Researcher: The target is a bacterial DUF1810 domain-containing protein: MTDPYNLHRFVEAQDAGDTYATALEELRAGRKRSHWMWFVFPQIAGLGSSLMARTYAISSAAEADAYLRHPVLGPRLLEAAAAVAVLPAPSAADVLGAVDAVKLRSSMTLFARAAPHQPVFQRVLDRFYDGVPDEETDRRL

The starting binder is a nanobody, numbered sequentially along its chain: DVQLQASGGGSVQAGGSLRLSCVASQNLDLFARLGWYRQVPGSQRERVALILLGKANYAGSVEGRFTISRDNAKNSIYLQMNNLKPEDSAVYYCRALTRNSYWGQGTQVTVSS

Structure prediction before any mutation:
């Protein structure tokens, strides 16, 4: 099976130590407690400079589309975004902390652009960001 | 240009131990993930162990028996394999990950009954 974007790097990171299951549990509890943001809510390349940010960056809209069509990653992203969209917290920062709340906005902007027919990404933006997308993400698409 | 050289394979009886080594041509801190994989002829490579965010993670079949570690001063990754079973017989590969994967040459491990 061809994987031109090496999307398998996300599957391995999410499965290592049950990271995806832990991330979903923490989201549903309304409080992120461990390190998974790069793997679960990836963002467009160029926004972060760390080794992790570069390793798990999405290179393009085409990679974002391939991510959403991936039989493991696509459903997981939709599930995680849906869990965020219904949280009763007053802000994304209350759930994720200030830095990761910025990353969530960037990620939801990316995937809202890649899959405009999927309402959940815009729903997260509406819920926590007054519907305002991340301009830095749009500039890089 | 990243090169990985794996070594330490060999033949042992069931219940024995081996230590695999993998030397990288560059500093290990340049890689987001380091790991060991194995392949039996006719099968896909499978994950054995990896280090991600400073934590070791193992395939269920080797947990408790295998230990992955690293030595940054020597640019080296290790796999300590204890209580070896015939099912552990395979070619073992080390791997370092950025956006791209870098693989070592394989080293054969053979465990006899």

What does the site look like?

Modeller: All structures and binding outcomes here come from computation, not measurement. The site is largely helical, with target R9, E12 and A13 on one stretch and L51, M52, T55 and Y56 on another. Loops supply N6, A16, H35, W38 and F39.

The binder's CDR2 leucines, L52 and L53, lie against target F39 and its neighbours. Binder R33 and R95 form salt bridges with target E12, to which framework Y37 hydrogen-bonds. In CDR3, R99 pairs with target E63.

Researcher: What does L52F+L53M do in CDR2?

Modeller: Predicted affinity is higher, and this becomes the running best. Binder F52 keeps the leucine's contacts with target A13 and F39 and also reaches M52 and Y56. Binder M53 retains the packing on target H35, W38, F39 and M52. Elsewhere, binder R33 loses its salt bridge and backbone hydrogen bond to the target, and A32 leaves target L51. The larger ring plausibly fills the hydrophobic patch better, though the mutations arrive together.

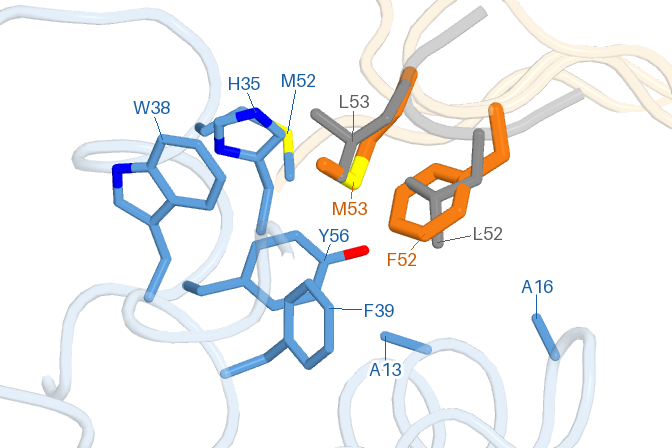
L52F+L53M near target F39, M52 and Y56, with old side chains gray, new ones orange and target residues blue. Here and below, any dashes link polar atoms that lie close in one sampled model; a bond that most other predictions lack is treated as absent in the text.

Researcher: How does R33K+F52I+R95W fare?

Modeller: It ranks far worse, with no reliable bound arrangement predicted. In the running best, binder R33 in CDR1 rests on target E12, R95 in CDR3 pairs with that glutamate, and F52 covers the hydrophobic patch. Tryptophan cannot supply the charge and isoleucine has less reach, but the blame cannot be divided.

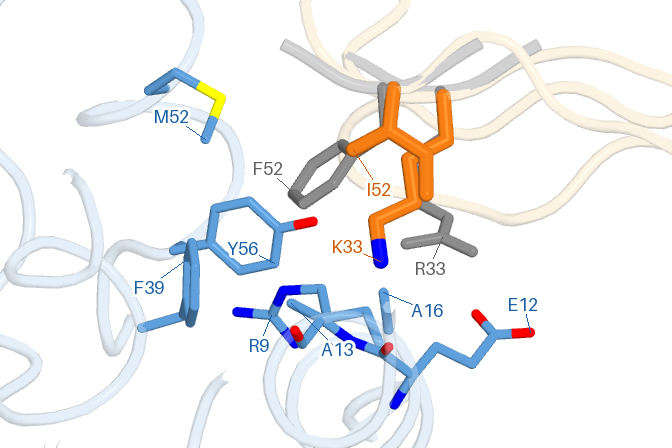
F52I and R33K, laid onto the earlier pose, near target E12, F39 and Y56.

Researcher: And L30I+F52L?

Modeller: Predicted binding is reduced. Binder position 30, in CDR1, only grazes target L51 either way. Leucine at 52 holds target A13 and F39 but gives up M52 and Y56. Binder R33 regains its polar contacts and A32 meets target M52, yet the design still falls behind, which suggests the ring's reach matters.

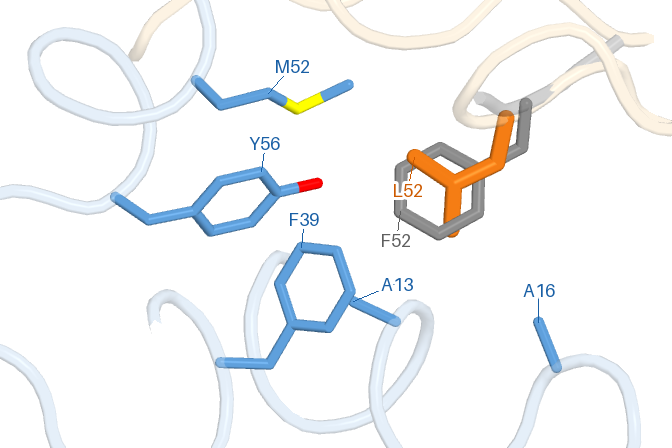
F52L beside target A13, F39, M52 and Y56.

Researcher: What about F31Y in CDR1?

Modeller: The calculation strongly disfavors it here and settles on no dependable pose. Binder F31 only brushes target L51, and tyrosine adds just a hydroxyl, so the contacts do not explain the drop.

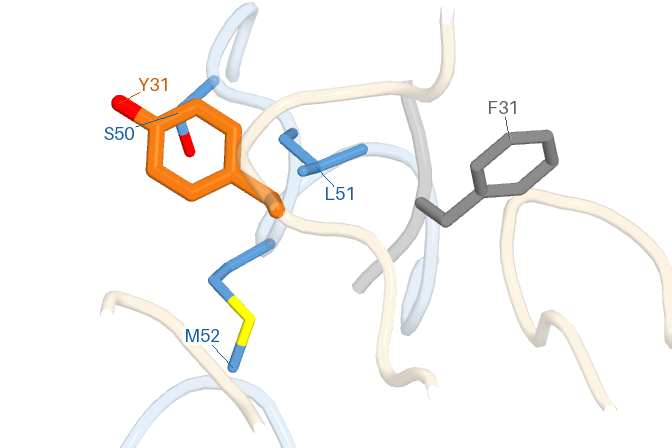
F31Y, laid onto the earlier pose, near target S50, L51 and M52.

Researcher: What happens with L30G+R33M+T98N?

Modeller: Predicted affinity is much higher, and all three carry forward into the running best. The contacts hardly change. Binder G30 still skims target L51, and M33 lies against E12 as the arginine did. In CDR3, N98 adds a faint touch on target N6 to the threonine's light contacts with R9 and T55. Glycine may free the loop, and methionine may suit a position that was no longer making a salt bridge, but neither idea is tested alone.

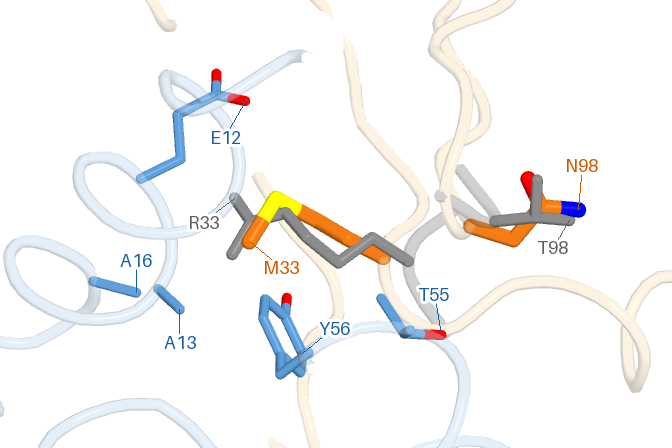
R33M and T98N near target E12, T55 and Y56.

Researcher: How does N57L+S101Q compare?

Modeller: Predicted binding is essentially unchanged, so neither mutation is kept. In CDR2, leucine sits on target A16 just as asparagine does. In CDR3, binder S101 only grazes target N6, whereas the longer glutamine packs against H8 and hydrogen-bonds to it. Binder F52 and R99 gain some packing while M53 loses target H35. Added contacts need not raise the ranking.

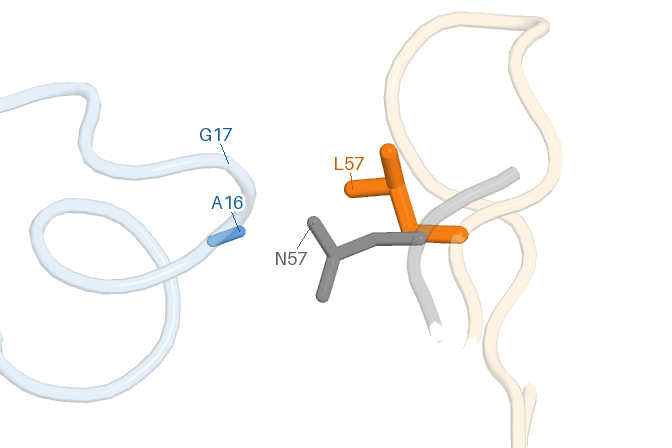
N57L beside target A16 and G17.

Researcher: What does F52M do?

Modeller: It ranks worse. The binder's methionine contacts target A13 and F39 but misses the target's M52 and Y56. Binder M53 picks up target W38, while M33 slips off E12. This single mutation suggests that hydrophobicity alone is not enough at 52, and that a broad, flat ring spans the patch better than a flexible chain.

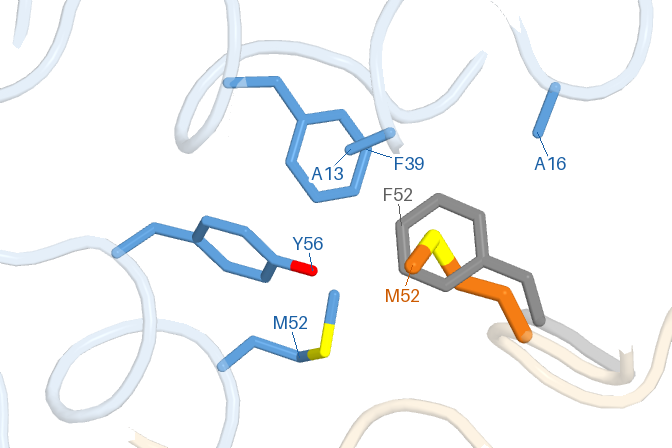
F52M beside target A13, F39, M52 and Y56.

Researcher: And M33L+F52L+N57T?

Modeller: The calculation disfavors it. Binder L33 loses the methionine's packing on target E12 and only brushes Y56, while L52 again falls short of target M52 and Y56. Binder T57 adds target G17 to its A16 contact. In CDR3, L97 gains target T55, but R99 loses its backbone hydrogen bond to N6. The missing ring fits the earlier pattern, though the other mutations may contribute.

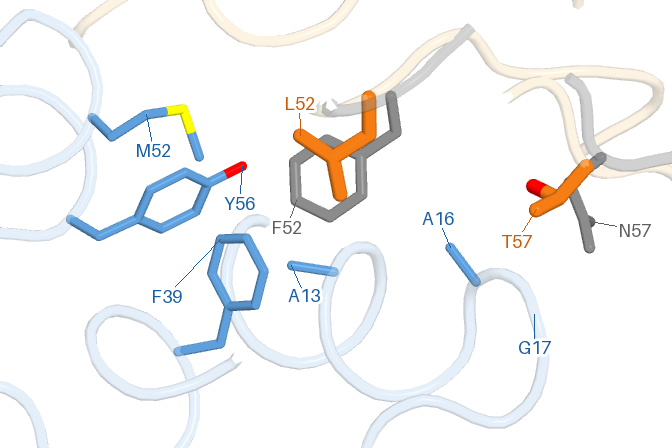
F52L and N57T near target A16, G17, F39 and Y56.

Researcher: What comes of D29E+N98D+R99L?

Modeller: Predicted affinity is much lower. Binder R99, despite lying near the like-charged target R9, forms a salt bridge with E63 and a hydrogen bond to the A57 backbone. Leucine loses both, packing on R9 and keeping the backbone bond to N6. Binder D98 and S101 gain hydrogen bonds to target T55 and N6 respectively, and CDR1 position 29 stays marginal beside L51. Losing the arginine is the likeliest cause, although it is not isolated here.

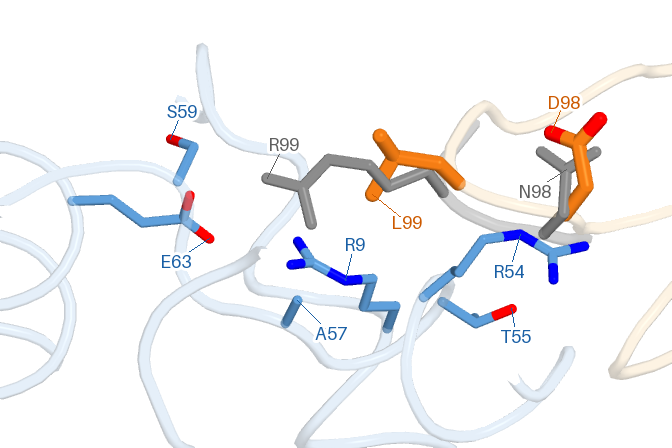
R99L and N98D near target R9, T55, A57 and E63.

Researcher: How about F52H+S101T?

Modeller: It ranks about level, and the running best stays. Binder H52 keeps target A13 and F39, loses M52, and hydrogen-bonds to Y56 instead of packing on it. Binder T101 turns a light touch on target N6 into a hydrogen bond, and M33 gains A13. A polar ring may be an adequate substitute when it still engages Y56, though T101 could be masking a cost.

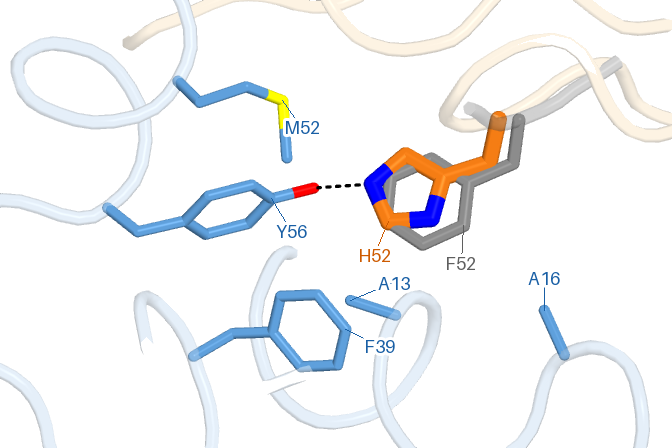
F52H beside target A13, F39, M52 and Y56.

Researcher: What is the effect of R95P?

Modeller: Predicted binding is greatly reduced. The salt bridge to target E12 disappears, and proline makes no lasting contact in its place. Binder L97 also leaves target R9, and the backbone bond to N6 shifts from binder R99 to N98. The lost charge probably matters, and proline may also distort the base of CDR3.

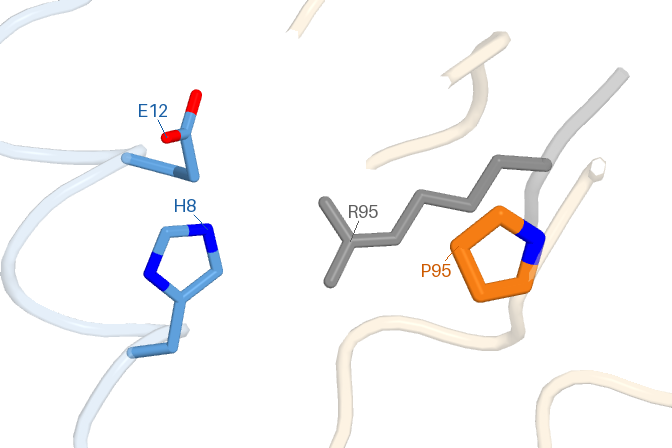
R95P near target H8 and E12.

Researcher: And R95D+L97Y?

Modeller: This ranks far worse, and no convincing complex emerges. Aspartate replaces the binder's partner for target E12 with a like charge. Tyrosine adds bulk where binder L97 rests against target R9, but its own effect cannot be read from this pair.

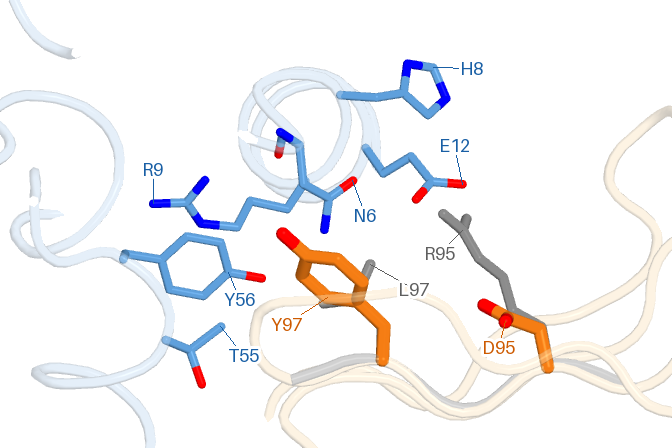
L97Y and R95D, laid onto the earlier pose, near target R9, E12 and T55.

Researcher: What does L97I give?

Modeller: Predicted affinity is about the same, and it is not adopted. Isoleucine lies against target R9 as leucine does, while binder M53 loses target H35. Either branched side chain seems able to serve, presumably against the arginine's hydrocarbon stem.

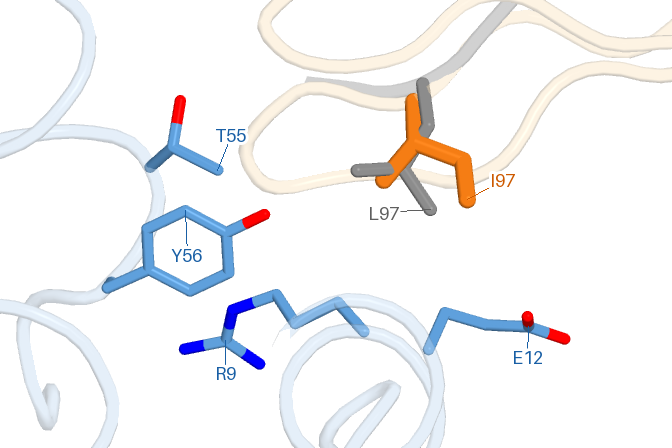
L97I near target R9, E12, T55 and Y56.

Researcher: What about R95D alone?

Modeller: It is heavily disfavored by the calculation, with no trustworthy pose. Reversing this charge is therefore enough without L97Y. Together with the proline result, it suggests that target E12 needs the positive partner at binder position 95.

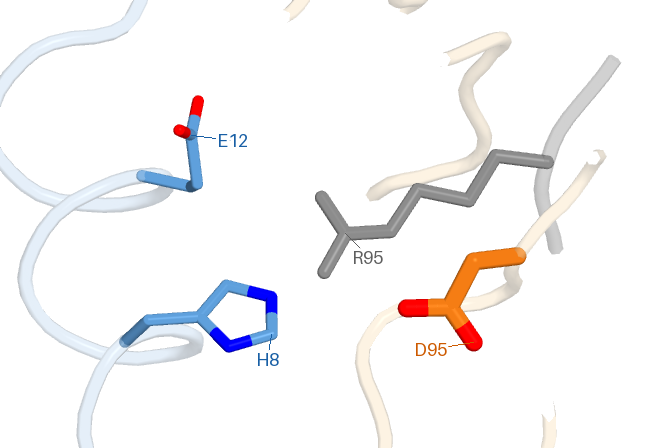
R95D near target H8 and E12.

Researcher: How does R99V do?

Modeller: Predicted binding falls sharply. Valine only brushes target N6, R54 and T55, losing the E63 salt bridge and the hydrogen bonds to N6 and A57. Binder F52 gains target A16, to little avail. The arginine's reach and polar tip appear to be worth far more than any relief from repulsion by target R9.

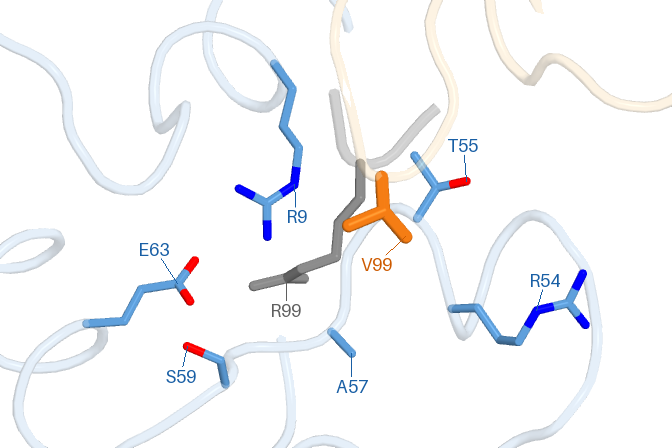
R99V near target R54, T55, A57 and E63.

Researcher: And F31Y on the current running best?

Modeller: It ranks better and becomes the running best. Binder Y31 only grazes target L51, like the phenylalanine, and M53 loses target H35, so the contacts offer no explanation. The same mutation ranked far worse before L30G+R33M+T98N was in place. Its effect evidently depends on context, perhaps because the adjacent glycine gives the loop room to adjust.

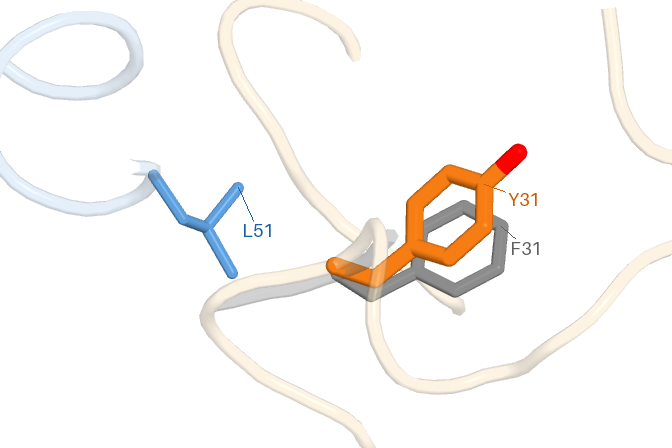
F31Y beside target L51.

Researcher: Which design is best overall?

Modeller: That one, which carries L30G+F31Y+R33M+L52F+L53M+T98N. It ranks far better than the start, and its interface is predicted with confidence.

Its sequence is: DVQLQASGGGSVQAGGSLRLSCVASQNLDGYAMLGWYRQVPGSQRERVALIFMGKANYAGSVEGRFTISRDNAKNSIYLQMNNLKPEDSAVYYCRALNRNSYWGQGTQVTVSS

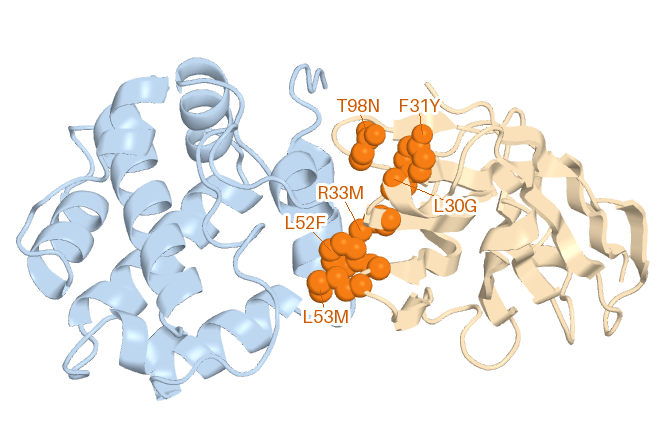
The whole final complex, with the target pale blue, the binder pale orange and the side chains that differ from the start as orange spheres.

Researcher: What does this target want from a binder?

Modeller: The predictions favor two charged anchors and a well-covered hydrophobic patch. Binder R95 pairs with target E12, supported by the Y37 hydrogen bond and M33 packing. Binder R99 reaches target E63 and the A57 backbone. Binder position 52 does best with a ring: phenylalanine spans target A13, F39, M52 and Y56, and histidine holds level when paired with S101T. Beside it, binder M53 covers target F39 and M52, while leucine or isoleucine at 97 suits target R9.

Binder positions 57 and 101 appear more tolerant. G30, Y31 and N98 belong to the favored design but make little direct contact, so they may not transfer to another background. The predictions argue against removing either anchor arginine, placing an acid opposite target E12, or replacing the ring at binder position 52 with an aliphatic side chain.